Nanobody mutations against a phage head-tail connector protein

The target is Head Tail Connector Protein from unclassified Caudoviricetes, possibly a single domain of it: MTNYTDYDFYKNIYKGDMPETDFNKVIVRASYEVQKNIFNRDIKGYEDEVQMATCSVADILLKVEQLENKKDTILSNNNLKSESVGDYSRTFDTLGIDNVNVEISNQKEKIKEKLRRYLLHTGLLYRGV

The starting nanobody, numbered sequentially along its chain, is: QVQLVESGGGSVQAGGSLRLSCAASGNTSSIKMVGWFRQAPGKEREGVAALHIRYRYAYYADSVKGRFTVSLDNAKNTVYLQMNSLKPEDTALYYCAARENSFLFGALSPSEYDYWGQGTQVTVSA

Predicted complex (target, then binder):
Amino acid sequence: MTNYTDYDFYKNIYKGDMPETDFNKVIVRASYEVQKNIFNRDIKGYEDEVQMATCSVADILLKVEQLENKKDTILSNNNLKSESVGDYSRTFDTLGIDNVNVEISNQKEKIKEKLRRYLLHTGLLYRGV
Amino acid sequence: QVQLVESGGGSVQAGGSLRLSCAASGNTSSIKMVGWFRQAPGKEREGVAALHIRYRYAYYADSVKGRFTVSLDNAKNTVYLQMNSLKPEDTALYYCAARENSFLFGALSPSEYDYWGQGTQVTVSA
Repeated sequence: MTNYTDYDFYKNIYKGDMPETDFNKVIVRASYEVQKNIFNRDIKGYEDEVQMATCSVADILLKVEQLENKKDTILSNNNLKSESVGDYSRTFDTLGIDNVNVEISNQKEKIKEKLRRYLLHTGLLYRGV
Repeated sequence: QVQLVESGGGSVQAGGSLRLSCAASGNTSSIKMVGWFRQAPGKEREGVAALHIRYRYAYYADSVKGRFTVSLDNAKNTVYLQMNSLKPEDTALYYCAARENSFLFGALSPSEYDYWGQGTQVTVSA
């Protein structure tokens, strides 16, 4: 499957801020997310809208990746050194993970909002009955 | 159908300037990008510049970047190519082309364009 957009569009038309190396990490997933939500429909006539939507999803997916990395760092630091003290210390580490998970969930909900913003008027999101 | 008519070609000495025009007529609302191409004798046609009409974003071949500027006059359905600091190697038959998709991929690829003008000659003498 060909990506729905490229870095030139992202940088120069969408006016995105991520470096090309980061864009390349997320563009395939961003394109797939859009493709899934438009049911692999033909985008003829709506190429600009699909490209804008894909760029906005790419920004969100980069943020999600950064949050996942933050969660991995919390887990790998093994700062549960107070396990011998009981559940208090474990509760503290769980709250840090929970806060990151909440933010990840918030970012994923923004994907739906961005798709509607750019694509609702196109009919590409229509699910039928 | 879309018709494209180029004008503004001519002869100029190196360092000079020319402005090419590409006037579009017919079903122009379907056109999402306009490109400028050139073909020197014995060479393949190559992309020079392209314009994404809706967002007015211009893309240039490295060989002309900083010297050429593309612009649009919506009221006249006309795209311009301002060519400054012309060099003998810019000598070519220049074509205007249009396409119905707005992907920047292939914006300088002749095979990606649907409609073509007849061309206008630009000659730059040393």

All structures and effects described here come from a structure prediction model, so real binding may differ.

Trial 1. In the nanobody's CDR2, Tyr57 hydrogen bonds to target Asn12 and packs against Asn12 and Ile13. What happens with leucine in place of Tyr57? Prediction: The mutation is computed to be strongly unfavorable, and the starting nanobody remains the working design. No reliable binding pose emerges. Leucine is hydrophobic but has neither a flat ring nor a hydroxyl, so it probably cannot supply both the packing and the hydrogen bond.

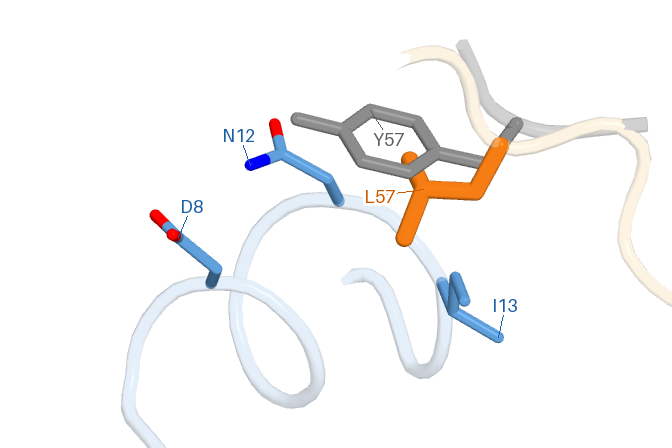
Leucine (orange) in place of Tyr57 (gray), overlaid on the earlier pose, with target Asp8, Asn12 and Ile13 in blue. The close-ups each come from a single predicted structure, whose polar contacts are dashed; the text follows the consensus of the predictions, so the two can differ.

Trial 2. What about valine in place of Tyr57, together with asparagine in place of Phe103, a CDR3 residue resting against target Ile43, Glu47 and Gln51? Prediction: Predicted affinity decreases sharply, and the model cannot place the nanobody with confidence. Each mutation removes an aromatic contact surface, so either could be responsible.

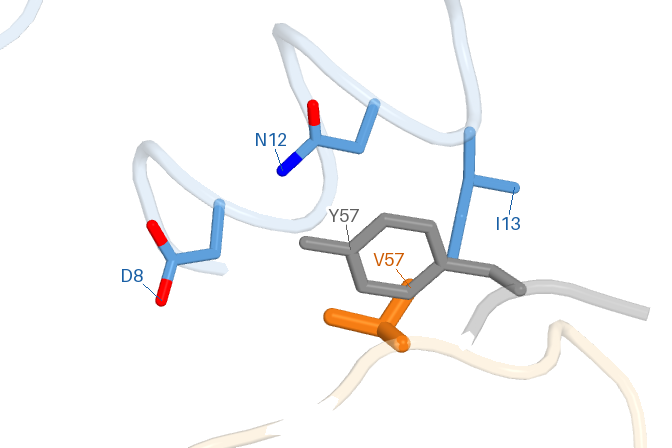
Valine in place of Tyr57, near target Asp8, Asn12 and Ile13.

Trial 3. In CDR2, Tyr55 packs against target Ile13 and Asp48, while Tyr59 only grazes target Asp8. How do isoleucine in place of Tyr55 and aspartate in place of Tyr59 fare together? Prediction: The pair is computed to be highly unfavorable, leaving the pose uncertain. Isoleucine may fit the ring's space poorly, and the new aspartate may repel Asp8, but the two effects cannot be separated.

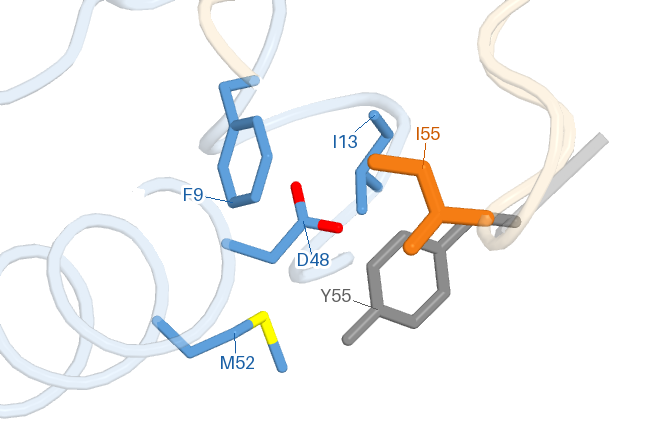
Isoleucine in place of Tyr55, overlaid on the earlier pose, near target Phe9, Ile13, Asp48 and Met52.

Trial 4. Lys32 in CDR1 brushes target Gly45 and Glu47, and Leu104 in CDR3 packs against target Asp8, Phe9 and Ile13. What follows from leucine in place of Lys32 and threonine in place of Leu104? Prediction: There is a large decrease in predicted affinity, with no dependable pose. Threonine probably covers less of the hydrophobic patch, and losing a positive charge near an acidic surface may also cost something.

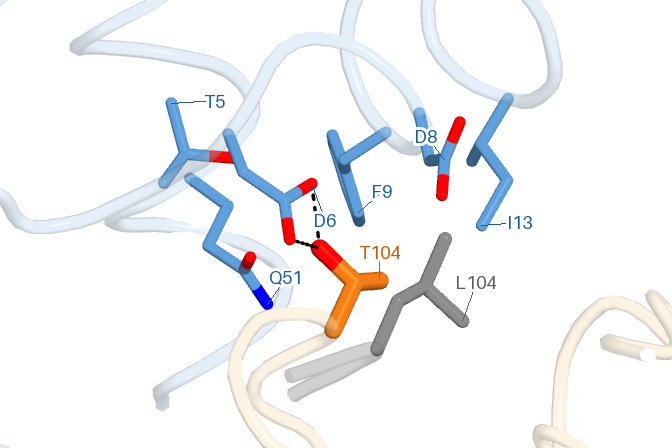
Threonine in place of Leu104, near target Asp8, Phe9 and Ile13.

Trial 5. Tyr55 lies against target Ile13 and Asp48. What is the effect of tryptophan in place of Tyr55, on its own? Prediction: This is computed to be very unfavorable, and no convincing complex forms. Being aromatic is apparently not enough: the site may need tyrosine's particular size and shape, or its hydroxyl.

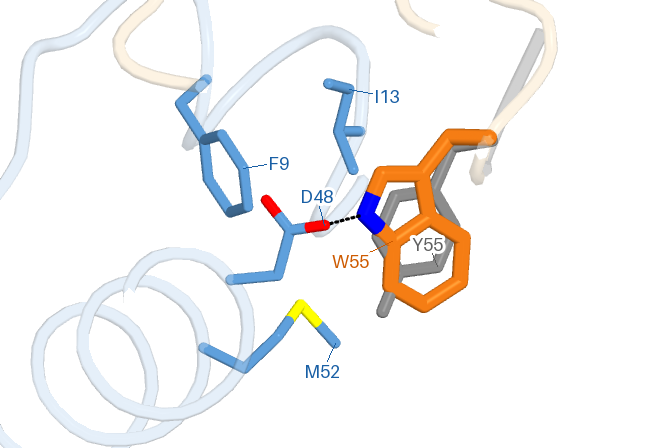
Tryptophan in place of Tyr55, near target Phe9, Ile13, Asp48 and Met52.

Trial 6. In CDR3, Asn101 packs against target Glu47, and Phe105 hydrogen bonds through its backbone to target Asp6. What comes of serine in place of Asn101 and arginine in place of Phe105? Prediction: Predicted affinity increases, and both mutations enter the working design. Ser101 makes only slight contact with Glu47. Arg105 keeps the backbone bond to Asp6 and adds a hydrogen bond to the backbone of target Asn3. A long, positive hydrogen bond donor plausibly suits this polar loop, although neither mutation is tested alone.

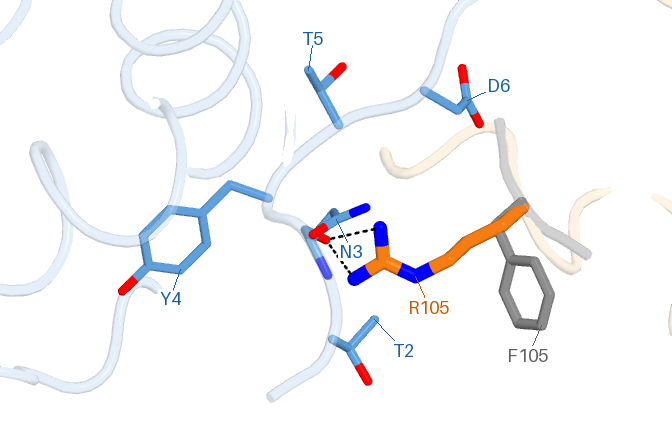
Arginine in place of Phe105, beside target residues Thr2 through Asp6.

Trial 7. Leu104 now packs against target Asp8 and Phe9. How does the design respond to asparagine in place of Leu104? Prediction: The mutation is computed to be strongly unfavorable and is dropped. Asn104 hydrogen bonds to Asp8 and still touches Phe9, but the new bond apparently does not make up for putting a polar amide against a hydrophobic ring.

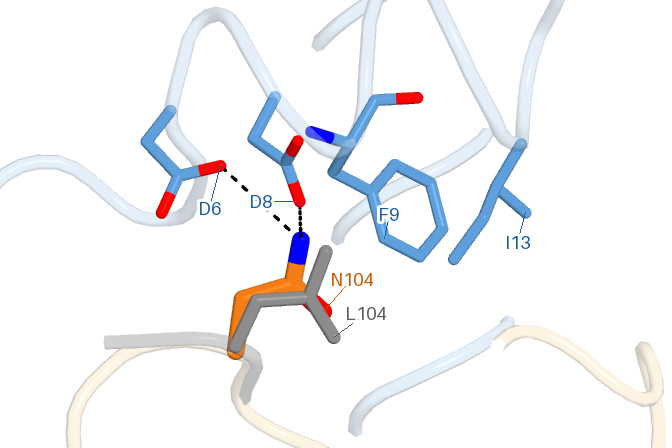
Asparagine in place of Leu104, near target Asp6, Asp8, Phe9 and Ile13.

Trial 8. Tyr55 contacts target Ile13 and Asp48, and Leu104 contacts target Asp8 and Phe9. What if there is asparagine in place of Tyr55 and valine in place of Leu104? Prediction: Predicted affinity decreases steeply, and the binding position becomes unclear. Both side chains shrink, which probably leaves the target's hydrophobic surface poorly covered.

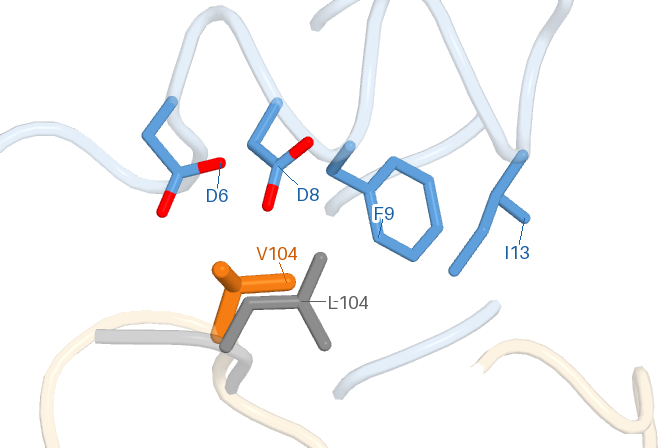
Valine in place of Leu104, overlaid on the earlier pose, near target Asp8, Phe9 and Ile13.

Trial 9. In the working design, Lys32 makes only a glancing contact with target Gly45. What does threonine in place of Lys32 do? Prediction: It is computed to be highly unfavorable, with no trustworthy pose. The contacts do not explain so large an effect. Lysine may attract the acidic target from a distance or support the shape of the nanobody's loops.

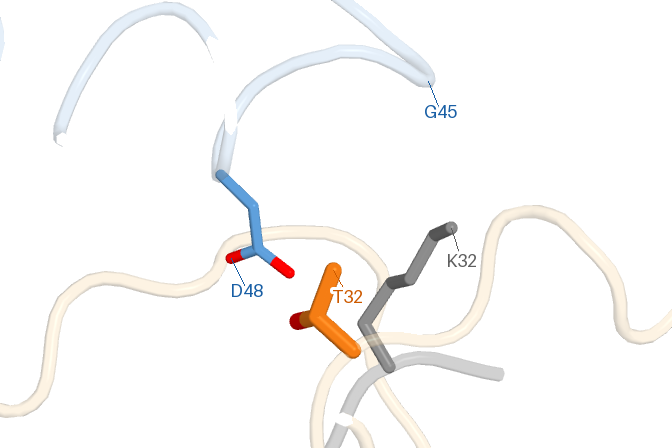
Threonine in place of Lys32, near target Gly45 and Asp48.

Trial 10. Arg54 in CDR2 forms salt bridges with target Asp48 and Glu49. Tyr57 now hydrogen bonds to target Asp8 and Asn12 and packs against both, as well as Ile13. What results from threonine in place of Arg54 and histidine in place of Tyr57? Prediction: A large decrease in predicted affinity follows. Thr54 hardly reaches Asp48, and His57 packs against Asn12 and Ile13 without either hydrogen bond. The lost salt bridges and hydrogen bonds probably share the blame.

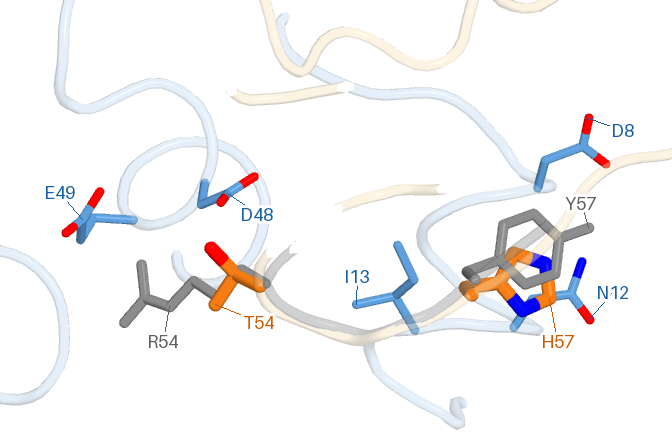
Histidine in place of Tyr57 and threonine in place of Arg54, near target Asp8, Asn12, Ile13, Asp48 and Glu49.

Trial 11. His52 in CDR2 packs against target Ile13 and hydrogen bonds to target Asp48. Ser102 in CDR3 also bonds to Asp48, including its backbone, and uses its own backbone to bond to target Gln51. How do serine in place of His52 and threonine in place of Ser102 perform? Prediction: Together they are computed to be very unfavorable, and the model settles on no clear pose. Serine may be too short to span Ile13 and Asp48, or threonine's extra methyl may crowd the hydrogen bond network.

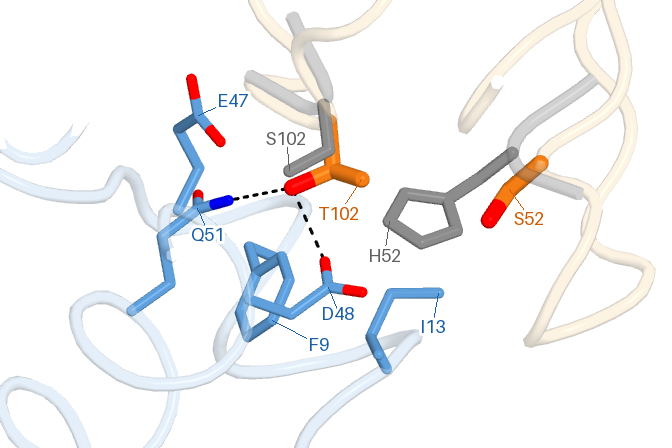
Threonine in place of Ser102 and serine in place of His52, near target Ile13, Glu47, Asp48 and Gln51.

Trial 12. Tyr57 engages target Asp8, Asn12 and Ile13, while Leu104 rests on target Asp8 and Phe9. What happens with histidine in place of Tyr57 and arginine in place of Leu104? Prediction: Predicted affinity decreases. His57 bonds to Asp8 and packs against Asn12 and Ile13, but lacks the bond to Asn12. Arg104 gains a salt bridge with Asp8 but leaves Phe9. His52 also loses its Ile13 packing, and Ser102 its bond to Gln51. One salt bridge seems too little to offset these losses.

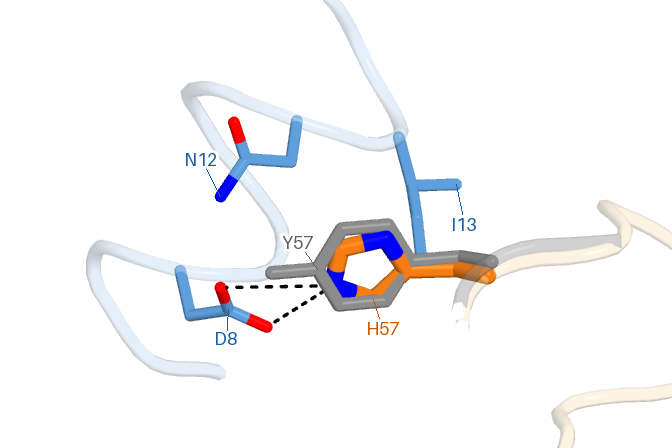
Histidine in place of Tyr57, near target Asp8, Asn12 and Ile13.

Trial 13. Ser101 lightly touches target Glu47, and Phe103 packs against target Ile43, Glu47 and Gln51. What is the result of lysine in place of Ser101 and alanine in place of Phe103? Prediction: The combination is computed to be strongly unfavorable and gives no reliable complex. Alanine removes a broad packing surface, and lysine may be too bulky here despite the nearby negative charge. Either could account for the result.

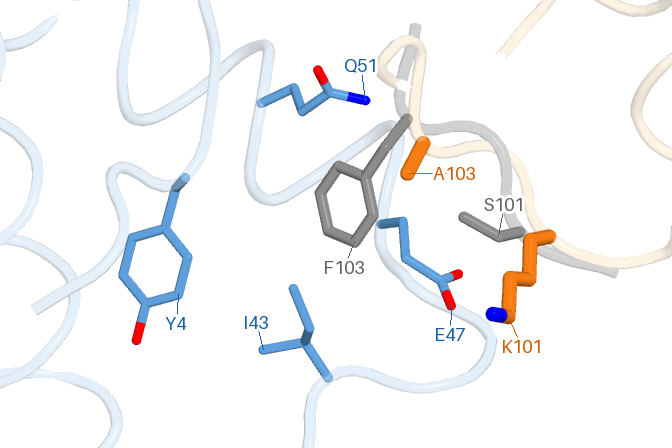
Alanine in place of Phe103 and lysine in place of Ser101, near target Tyr4, Ile43, Glu47 and Gln51.

Trial 14. Glu100 in CDR3 forms a salt bridge with target Lys44. What changes with arginine in place of Glu100? Prediction: Predicted affinity decreases, so glutamate stays. Arg100 holds no lasting contact with the target. Although much of this surface is acidic, the local partner is positive, and reversing the charge probably turns attraction into repulsion.

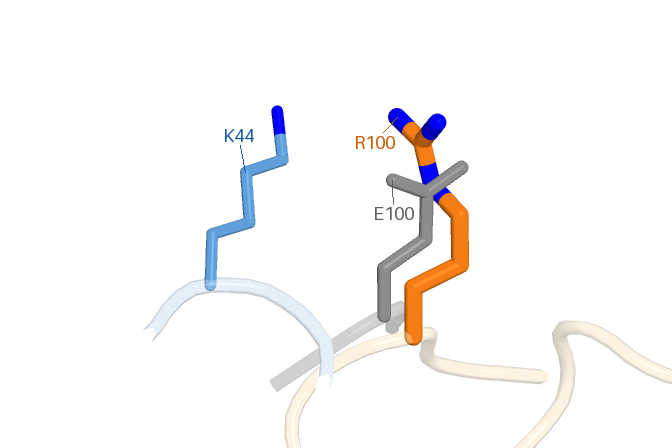
Arginine in place of Glu100, near target Lys44.

Trial 15. Tyr59 sits at the edge of the interface, just brushing target Asp8. How does lysine in place of Tyr59 fare? Prediction: The mutation is computed to be favorable and joins the working design. Lys59 forms a salt bridge with Asp8, while Phe103 loses its packing against target Ile43. Turning a marginal contact into a charge pair probably explains the gain, and suggests why aspartate could be a poor match here in trial 3.

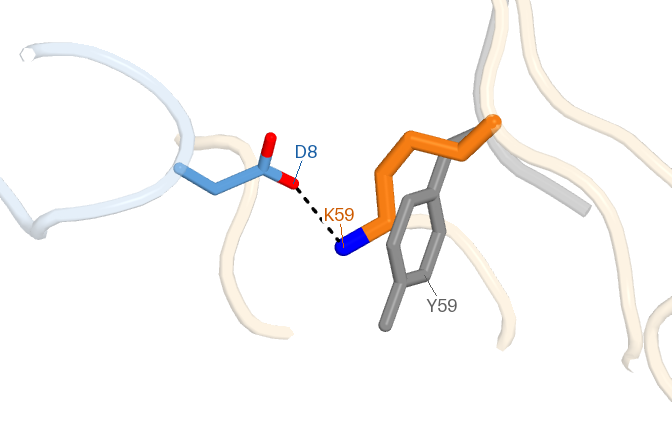
Lysine in place of Tyr59, near target Asp8.

Trial 16. In this working design, Leu104 packs against target Asp8, Phe9 and Ile13. What about lysine in place of Leu104? Prediction: Predicted affinity decreases greatly, and no credible pose is found. Despite the nearby Asp8, this position seems to need leucine's hydrophobic bulk against Phe9 and Ile13 more than it needs a charge.

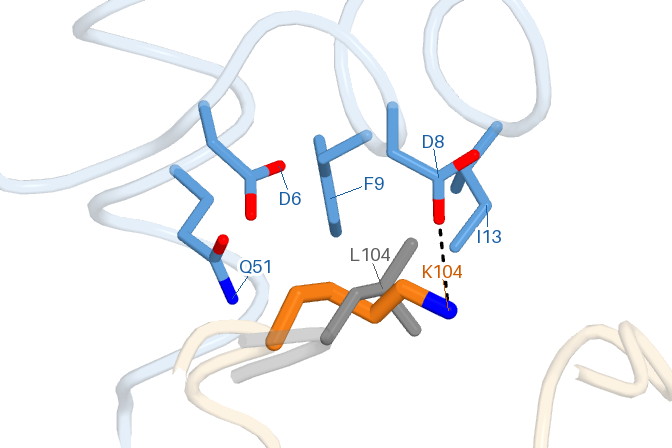
Lysine in place of Leu104, near target Asp6, Asp8, Phe9 and Ile13.

Trial 17. Arg54 pairs with target Asp48 and Glu49, and Leu104 covers target Asp8, Phe9 and Ile13. What follows from tyrosine in place of Arg54 and valine in place of Leu104? Prediction: The pair is computed to be highly unfavorable and is not kept. Tyr54 only skims Asp48, and Val104 contacts Asp8 and Phe9 but falls short of Ile13. Ser101 also loses a hydrogen bond it makes to target Glu47 in the working design. Lost charge pairing and reduced packing may both contribute.

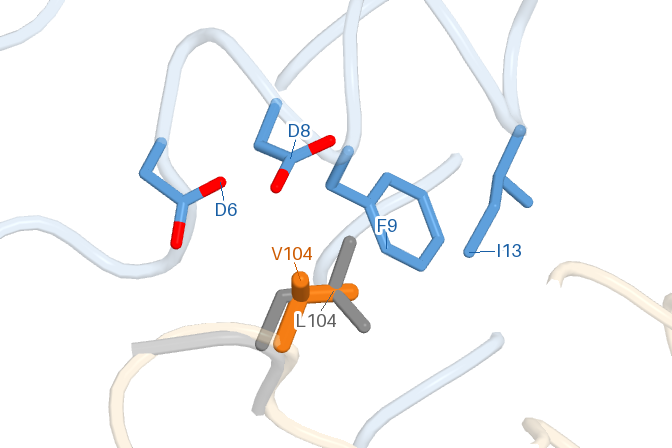
Valine in place of Leu104, near target Asp6, Asp8, Phe9 and Ile13.

The best design comes from trial 15, with lysine in place of Tyr59, serine in place of Asn101 and arginine in place of Phe105. Its modelled interface is confident, and its predicted affinity increases greatly over the start. Its sequence is: QVQLVESGGGSVQAGGSLRLSCAASGNTSSIKMVGWFRQAPGKEREGVAALHIRYRYAKYADSVKGRFTVSLDNAKNTVYLQMNSLKPEDTALYYCAARESSFLRGALSPSEYDYWGQGTQVTVSA

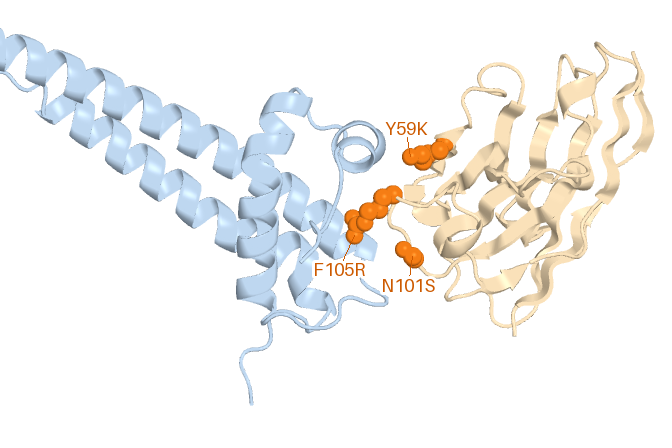
The final complex, with the target pale blue, the nanobody pale orange and the side chains that differ from the start as orange spheres.

The predictions favor a binder that covers the target's Phe9 and Ile13 and matches the charges around them. On the nanobody, that means leucine at 104 and tyrosines at 55 and 57, with Tyr57 also bonding to target Asp8 and Asn12. Arg54 pairs with target Asp48 and Glu49, Lys59 with target Asp8, and Glu100 with target Lys44. His52 and the small Ser101 and Ser102 supply hydrogen bonds around target Glu47, Asp48 and Gln51, beside the packing ring of Phe103. Arg105 bonds through its backbone to target Asp6, though its Asn3 bond is absent from the final model. Evidence for positions 52, 54, 101, 102, 103 and 105 comes only from paired mutations.

The predictions argue against shorter, polar or charged side chains at 104, replacing Tyr55 or Tyr57, reversing the charge at 100, and removing Lys32 despite its slight contact. Added positive charge is favored where it meets an acidic partner without displacing a key packing residue.